The starting design is a nanobody that sits against the C-terminal strands of its target, a bacterial polymer-forming cytoskeletal protein. Every structure and outcome here is a computed prediction, with no measured affinity behind it.

Target sequence: MAGRSNRGPSEGYRNMSTATTIIEGMVMEGKLDAGEAPVLIAGHFTGELNAVEVILDPTGVFNGQINARRVELSGNFNGKLITEELTVGSTAVIDGDLKSNALVIELGAEVSGTIGRKS

Starting nanobody: EVQLLESGGGEVQPGGSLRLSCAASGFTLSDYAMSWYRQAPGKQREWVSVILVTGGTIYAESVKGRFTISRDNAKNTLYLQMSSLRAEDTAVYYCAKHISRRIPVFSLDGLYWGQGTLVTVKP

The predicted pose of the binder on its target:
Amino acid sequence: MAGRSNRGPSEGYRNMSTATTIIEGMVMEGKLDAGEAPVLIAGHFTGELNAVEVILDPTGVFNGQINARRVELSGNFNGKLITEELTVGSTAVIDGDLKSNALVIELGAEVSGTIGRKS
Amino acid sequence: EVQLLESGGGEVQPGGSLRLSCAASGFTLSDYAMSWYRQAPGKQREWVSVILVTGGTIYAESVKGRFTISRDNAKNTLYLQMSSLRAEDTAVYYCAKHISRRIPVFSLDGLYWGQGTLVTVKP
């Protein structure tokens, strides 16, 4: 999952080489507009994130707001989330307000807050 | 055999309170995610609240701060405490057991339903 190869083979990393990755141990604050690139968060992010796809790894910590089309949460999330599709994985710890048109919560997740439809 | 029996519905004035109960039999209530849904006349059944196996509680935005979901594991009973009731809360309220490890919050699939209890908030 972590892209640790310095010169990973170009053929094995086509779509993942365009992803924005906040690796474990990294701390980011502010606003990130990722365009169409997927965003993978294994470190800490505080602020506003706009993307098409966001994956919060089990090690990831997010505080603030996510606006996306698809979100997968497996780490620590606090704040507001607006998306079309949301999956809350079994390792997630979530406190916040979630808006989505499709939303699945897996057994084991710790979730508190509110849920509404986006539209 | 799984059975869910709702009670506690009735007529109330706006601003009033009611406590709904759902007596479960045939399974241990705390081993499953349990939800309240409601269906107003002429509308689709909609999700109101869920209590997760972990004890986490989640509410629809329309009832935040007014409704509280809880369970009593010794009585194998799910509750919905409703306060500050409004005319738009008028509906048949259903207790529901989630069958699988995945909880598709806005889907009516994968649920075992009670028969419902009517709550009427006078206009």

Residues are numbered sequentially along each chain, not by an antibody scheme. The binder's CDR3 pairs backbone to backbone with target Leu103, Ile105 and Leu107, and rests Phe106 against target Leu103, Ile115, Gly116 and Arg117. In CDR2, Ile58 covers target Val111, Thr114 and Ile115, while Tyr59 makes backbone hydrogen bonds to target Gly113 and Ile115. From the framework, Glu61 and Lys64 form salt bridges with target Lys99 and Asp97, respectively. All edits are made in the binder, each time on the best design so far, called the parent.

## Positions 57 and 59

What happens when Thr57Ser and Tyr59Trp enter CDR2 together? The design scores below the parent. Binder Thr57 only grazes target Val111, Ser112 and Gly113, and Tyr59 holds on through its backbone. Serine gives up a branch that favors extended strands, and tryptophan adds bulk, so either might disturb the pairing. The new complex cannot be modelled reliably, which leaves the cause open.

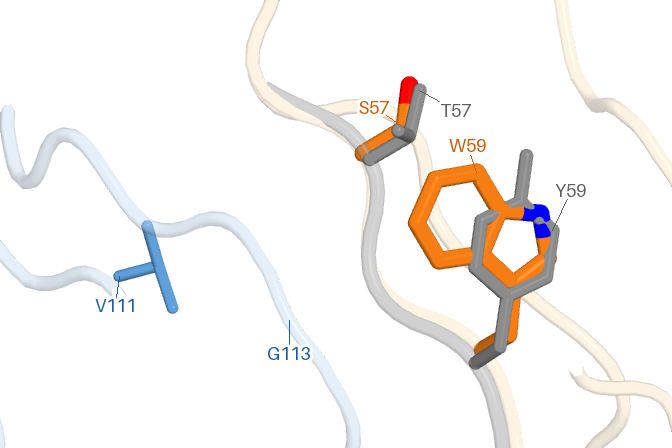
Tyr59Trp and Thr57Ser appear near target Val111 and Gly113, with old side chains gray, new ones orange and target residues blue. Dashes in these pictures mark polar contacts in a single prediction; the discussion ignores those that don't recur across predictions.

## Aromatics for isoleucines

How do Ile58Trp and Ile103Tyr fare? Predicted affinity falls sharply. In the parent, binder Ile58 fits against target Val111, Thr114 and Ile115, while binder Ile103 meets target Ile105 with both side chain and backbone. Large rings may crowd these closely paired strands, but no dependable pose emerges, and neither edit can be blamed alone.

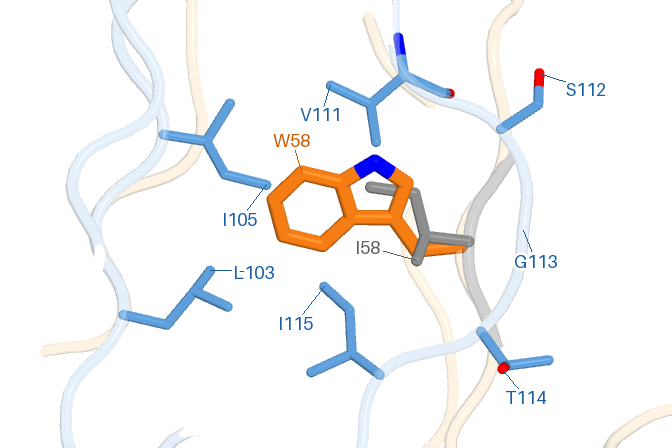
Ile58Trp is laid onto the parent's pose, among target residues including Ile105, Val111 and Ile115.

## Positions 53 and 58

Do Val53Thr and Ile58Leu, which hardly alter size, make a difference? The design scores above the parent, and both edits are carried forward. Binder Thr53 lies against target Leu107 as valine does. Leu58 keeps the contacts with target Val111, Thr114 and Ile115 and adds Gly113, perhaps because its branch sits farther from the backbone. Elsewhere, binder Phe106 reaches target Asn101, while binder Val105 leaves target Ile115. Either edit could supply the gain.

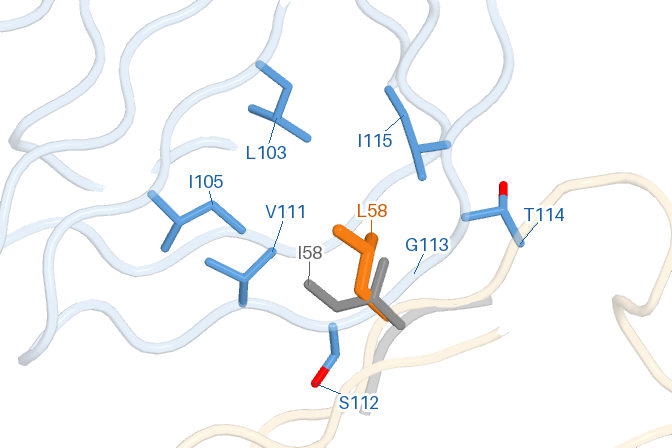
Ile58Leu is shown with target Leu103, Ile105 and the stretch from Val111 to Ile115.

## Glycine at 54

What does removing a side chain with Thr54Gly do? Predicted affinity rises, and this design becomes the parent. Binder Thr54 leans on target Gly108 and Glu110 and hydrogen bonds to the backbone of Ala109. Gly54 trades all this for a hydrogen bond from its own backbone to target Glu110. Glycine allows backbone angles that threonine resists, which may let CDR2 turn more comfortably beside the target's loop.

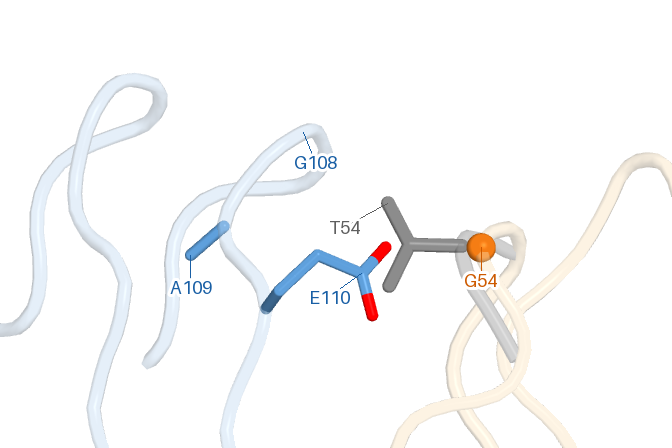
Thr54Gly is shown beside target Gly108, Ala109 and Glu110.

## Proline in CDR1

Where does Ala33Pro leave the design? It scores far below the parent. Binder Ala33 makes only glancing contact with target Leu107, and the proline version has no trustworthy placement. Proline is bulkier, restricts the backbone and lacks an amide hydrogen, so the trouble may lie in the nanobody's own shape.

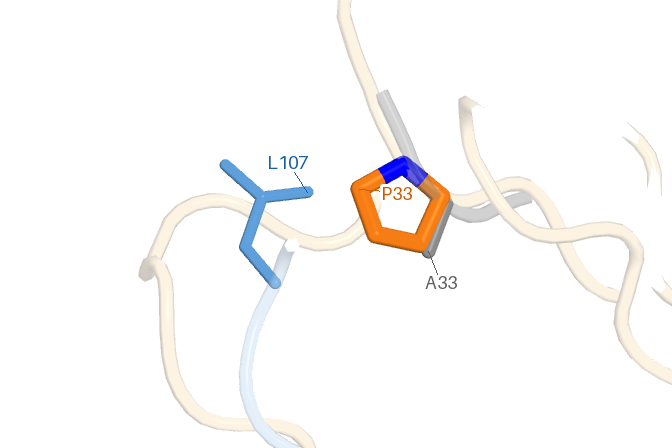
Ala33Pro is shown near target Leu107.

## Positions 104 and 106

What follows from Pro104Asp and Phe106Trp in CDR3? Predicted affinity rises greatly, and both edits join the parent. Binder residue 104 hardly meets the target as either proline or aspartate. The parent's Phe106 touches target Asn101, Ala102, Ile115 and Arg117, and Trp106 extends this to Ser100, Leu103 and Gly116.

The broader ring plausibly bridges the neighboring strands better, though this pair of edits cannot apportion the credit. The gain comes even though binder Glu61 loses a backbone hydrogen bond to target Ile115, and binder Val105 loses its hydrogen bond and packing with target Leu103.

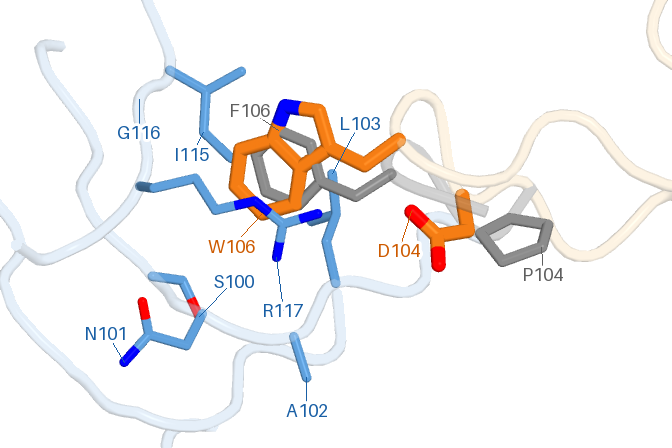
Phe106Trp and Pro104Asp are shown with target Ser100 through Leu103 and Ile115 through Arg117.

## Positions 57 and 106

Suppose Thr57Arg arrives together with Trp106Phe: what then? The design scores below the parent. Binder Arg57 keeps threonine's backbone hydrogen bonds to target Val111, Ser112 and Gly113. Phe106 still covers target Leu103 and Ile115 through Arg117, but lets go of Ser100, Asn101 and Ala102. The smaller ring is therefore the likelier cause.

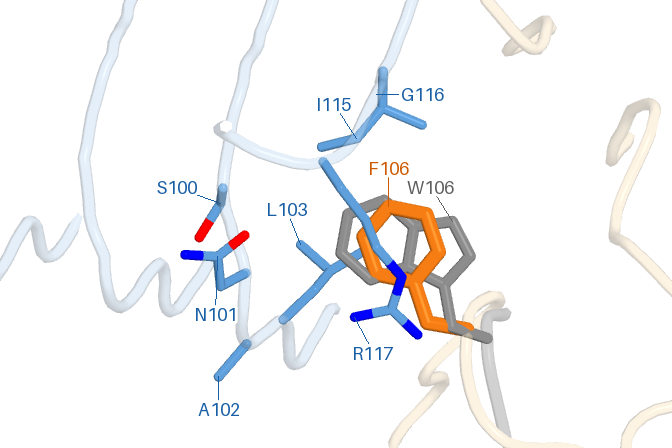
Trp106Phe is shown among target Ser100 through Leu103 and Ile115 through Arg117.

## Positions 33 and 101

Which way do Ala33Trp and Arg101Ile move the prediction? Predicted affinity falls steeply. Binder Trp33 presses on target Ile105 and Leu107, where alanine scarcely reaches. Ile101 keeps arginine's backbone bond to target Leu107 but loses the packing there, and binder Thr53 also comes away from it. Trp106 loses target Ser100 and Asn101, although binder Leu58 and Glu61 gain contacts. The new bulk may displace better-fitting neighbors, or the long arginine side chain may be missed.

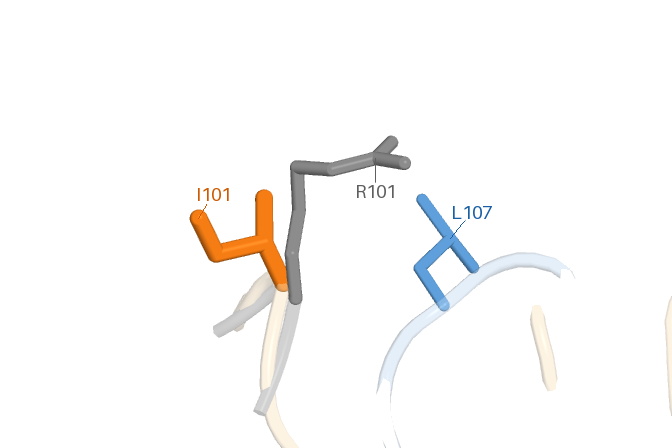
Arg101Ile is shown next to target Leu107.

## Positions 58 and 104

What about Leu58Ile with Asp104Asn? The design scores about level with the parent, which is retained. Binder Ile58 drops target Gly113 but keeps Val111, Thr114 and Ile115. Asn104, like aspartate, only brushes target Leu103, suggesting that a negative charge is not essential here.

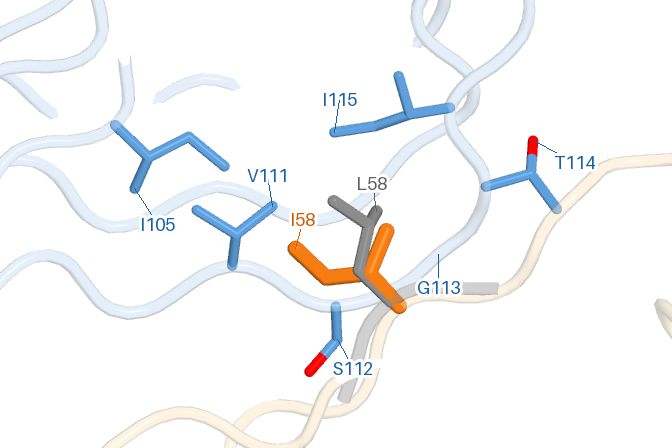
Leu58Ile is shown with target Ile105 and Val111 through Ile115.

## Positions 33 and 58

How does the design respond to Ala33Leu and Leu58Phe? It scores far below the parent. Both edits add hydrophobic bulk, one where binder Ala33 skims target Leu107, the other where Leu58 already lies against target Val111 and Gly113 through Ile115. Crowding is a reasonable guess, but the modelled arrangement is too uncertain to show it.

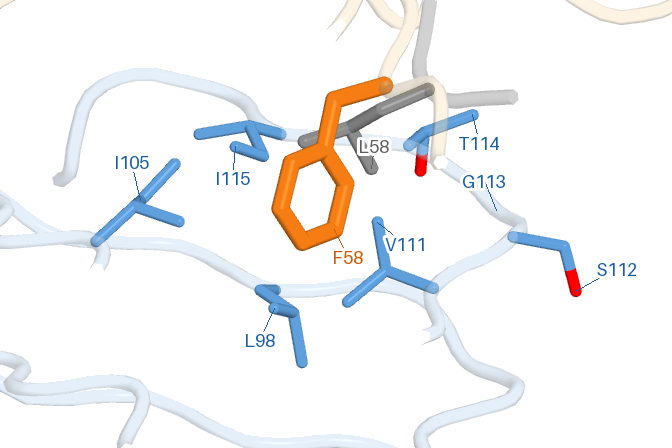
Leu58Phe is shown with target Leu98, Ile105 and Val111 through Ile115.

## Positions 59 and 106

What comes of replacing aromatic rings through Tyr59Ser and Trp106Leu? Predicted affinity falls a long way. Binder Ser59 preserves the backbone bonds to target Gly113 and Ile115, though nearby Thr57 loses its bond to target Ser112. Leu106 retains only target Ala102 and Leu103 from tryptophan's footprint. Leucine seems too small to span across to the Ile115 strand, but losing the tyrosine ring may contribute as well.

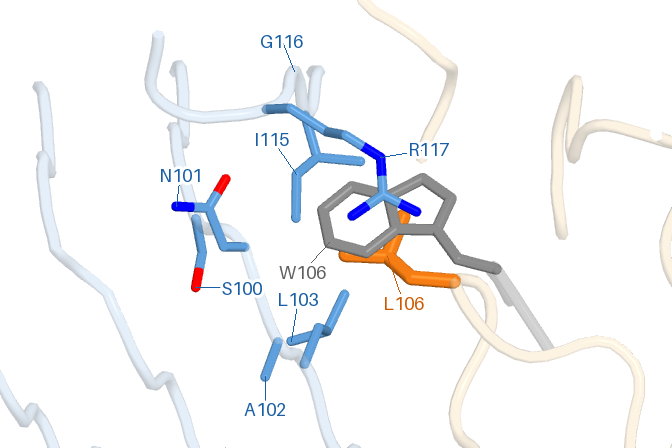
Trp106Leu is shown with target Ser100 through Leu103 and Ile115 through Arg117.

## Isoleucine at 58

What does Leu58Ile do by itself? Predicted affinity is essentially unchanged, and the parent keeps leucine. Again the contact with target Gly113 goes, while Val111, Thr114 and Ile115 stay covered. Either aliphatic shape appears to fit. This hints that Val53Thr mattered in the earlier paired gain, although the binder has changed since then.

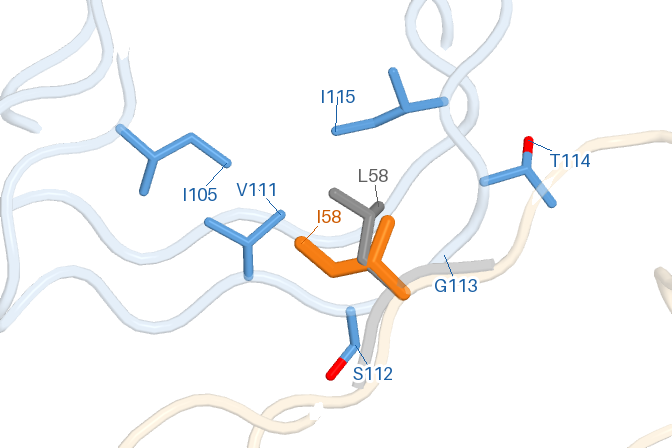
Leu58Ile is shown among target residues including Val111, Gly113, Thr114 and Ile115.

## Phenylalanine at 104

And if the edit is Asp104Phe? The design scores far below the parent. Binder Asp104 barely reaches target Leu103, whereas Phe104 settles against target Val104, and binder Glu61 gains packing and a backbone bond with target Ile115. These added contacts do not explain the loss. Since aspartate and asparagine both serve, this position may prefer a small polar side chain.

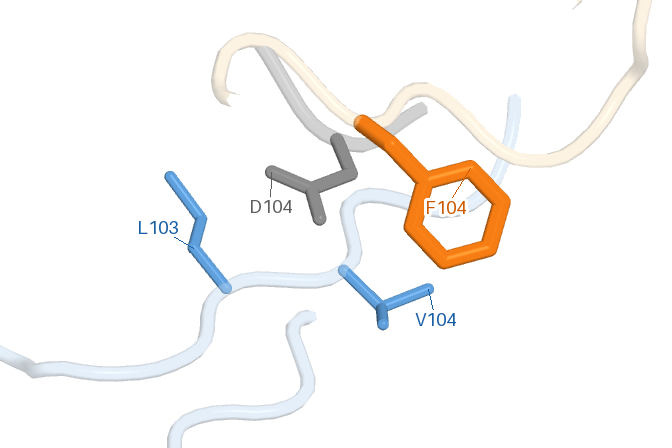
Asp104Phe is shown beside target Leu103 and Val104.

## Positions 58 and 59

What if neighbors trade side chains, as in Leu58Tyr and Tyr59Leu? There is a large fall in predicted affinity. In the parent, Leu58 supplies packing around target Val111 and Ile115, and Tyr59 supplies backbone pairing. The swapped design has no reliable pose to inspect. Still, tryptophan, phenylalanine and tyrosine at 58 each accompany a large loss, always alongside another edit, which suggests limited room for a ring.

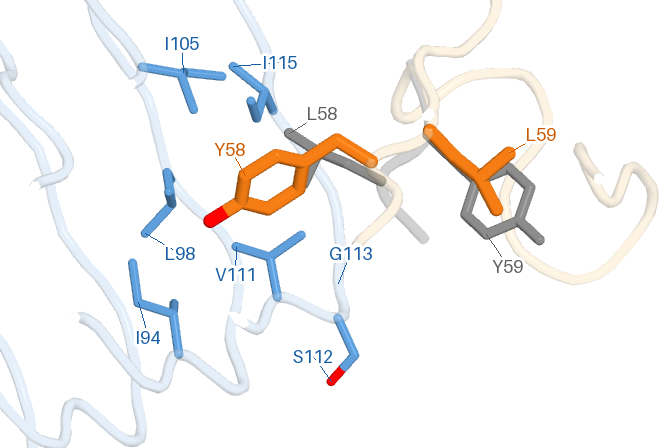
Leu58Tyr and Tyr59Leu are shown with target residues including Ile94, Leu98, Ile105, Val111 and Ile115.

## Tyrosine at 56

How does Gly56Tyr compare? It scores below the parent. Binder Gly56 lightly touches target Val111 and Ser112, while Tyr56 lies against target Glu110 and Val111 and hydrogen bonds to Glu110. However, binder Thr57 loses its bond to target Ser112, and Trp106 exchanges packing on target Ser100 and Asn101 for a hydrogen bond to the Ser100 backbone. Making room for the ring may shift the wider interface unfavorably.

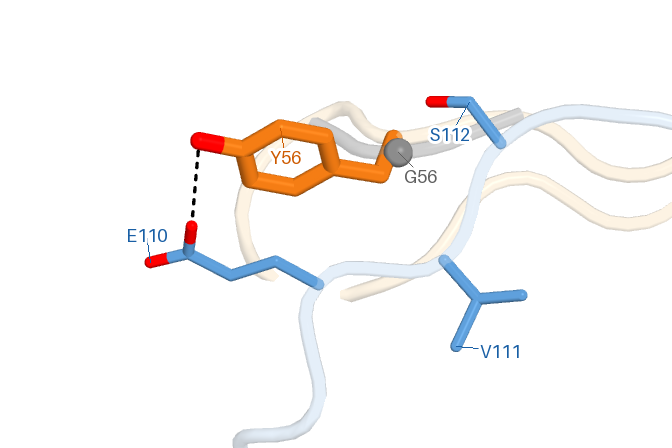
Gly56Tyr is shown with target Glu110, Val111 and Ser112.

## Arginine at 57

Does Thr57Arg matter on its own? Predicted affinity holds about steady, and the parent stays. The backbone bonds from binder residue 57 to target Val111, Ser112 and Gly113 persist, and binder Gly55 gains one to target Glu110. Position 57 seems to work mainly through its backbone. This also points to Trp106Phe as the cause of the loss when the two edits come together.

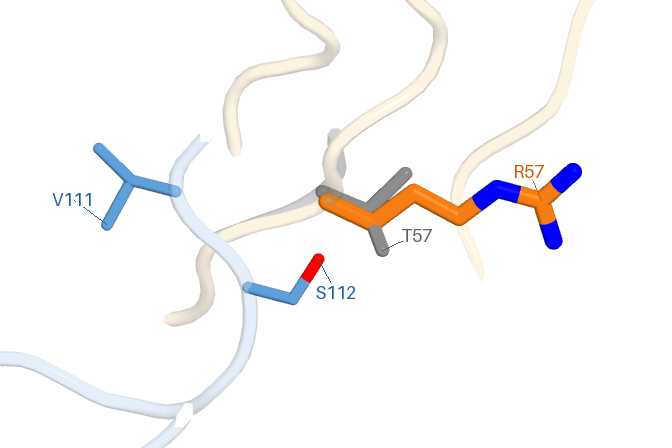
Thr57Arg is shown beside target Val111 and Ser112.

## What the target wants

The best design carries Val53Thr, Thr54Gly, Ile58Leu, Pro104Asp and Phe106Trp. It scores far above the start, and its interface is modelled with confidence.

Final nanobody: EVQLLESGGGEVQPGGSLRLSCAASGFTLSDYAMSWYRQAPGKQREWVSVILTGGGTLYAESVKGRFTISRDNAKNTLYLQMSSLRAEDTAVYYCAKHISRRIDVWSLDGLYWGQGTLVTVKP

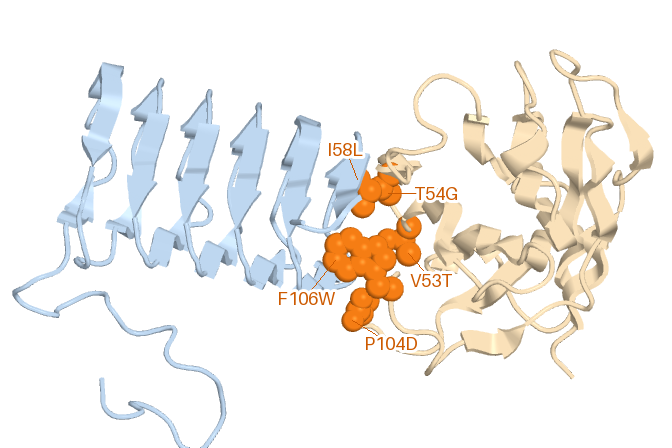
The whole final complex shows the target in pale blue and the binder in pale orange, with side chains that differ from the start as orange spheres.

The predictions favor a binder that pairs with the target's backbone, through positions 57 and 59 in CDR2 and 101 and 103 in CDR3. Position 57 accepts threonine or arginine. Around this pairing, the best design has salt bridges from binder Glu61, Lys64 and Arg102 to target Lys99, Asp97 and Glu106, respectively, and rests binder Trp47 and Leu52 on target Ile115 and Val111, though no edit tests these.

Among the binder's side chains, the clearest predicted preference is tryptophan at 106, broad enough to reach from target Ser100 across to Arg117. The predictions also favor leucine or isoleucine at 58, glycine at 54 and 56, alanine at 33, and aspartate or asparagine at 104, with Thr53 and Arg101 kept against target Leu107.

They disfavor proline at 33, tyrosine at 56, phenylalanine at 104 and smaller residues at 106. On the weaker evidence of paired edits, they also disfavor rings at 58, bulk at 33 and replacing Tyr59. Added bulk can create contacts while predicted affinity falls, so a larger side chain seems useful only where the target has room for it.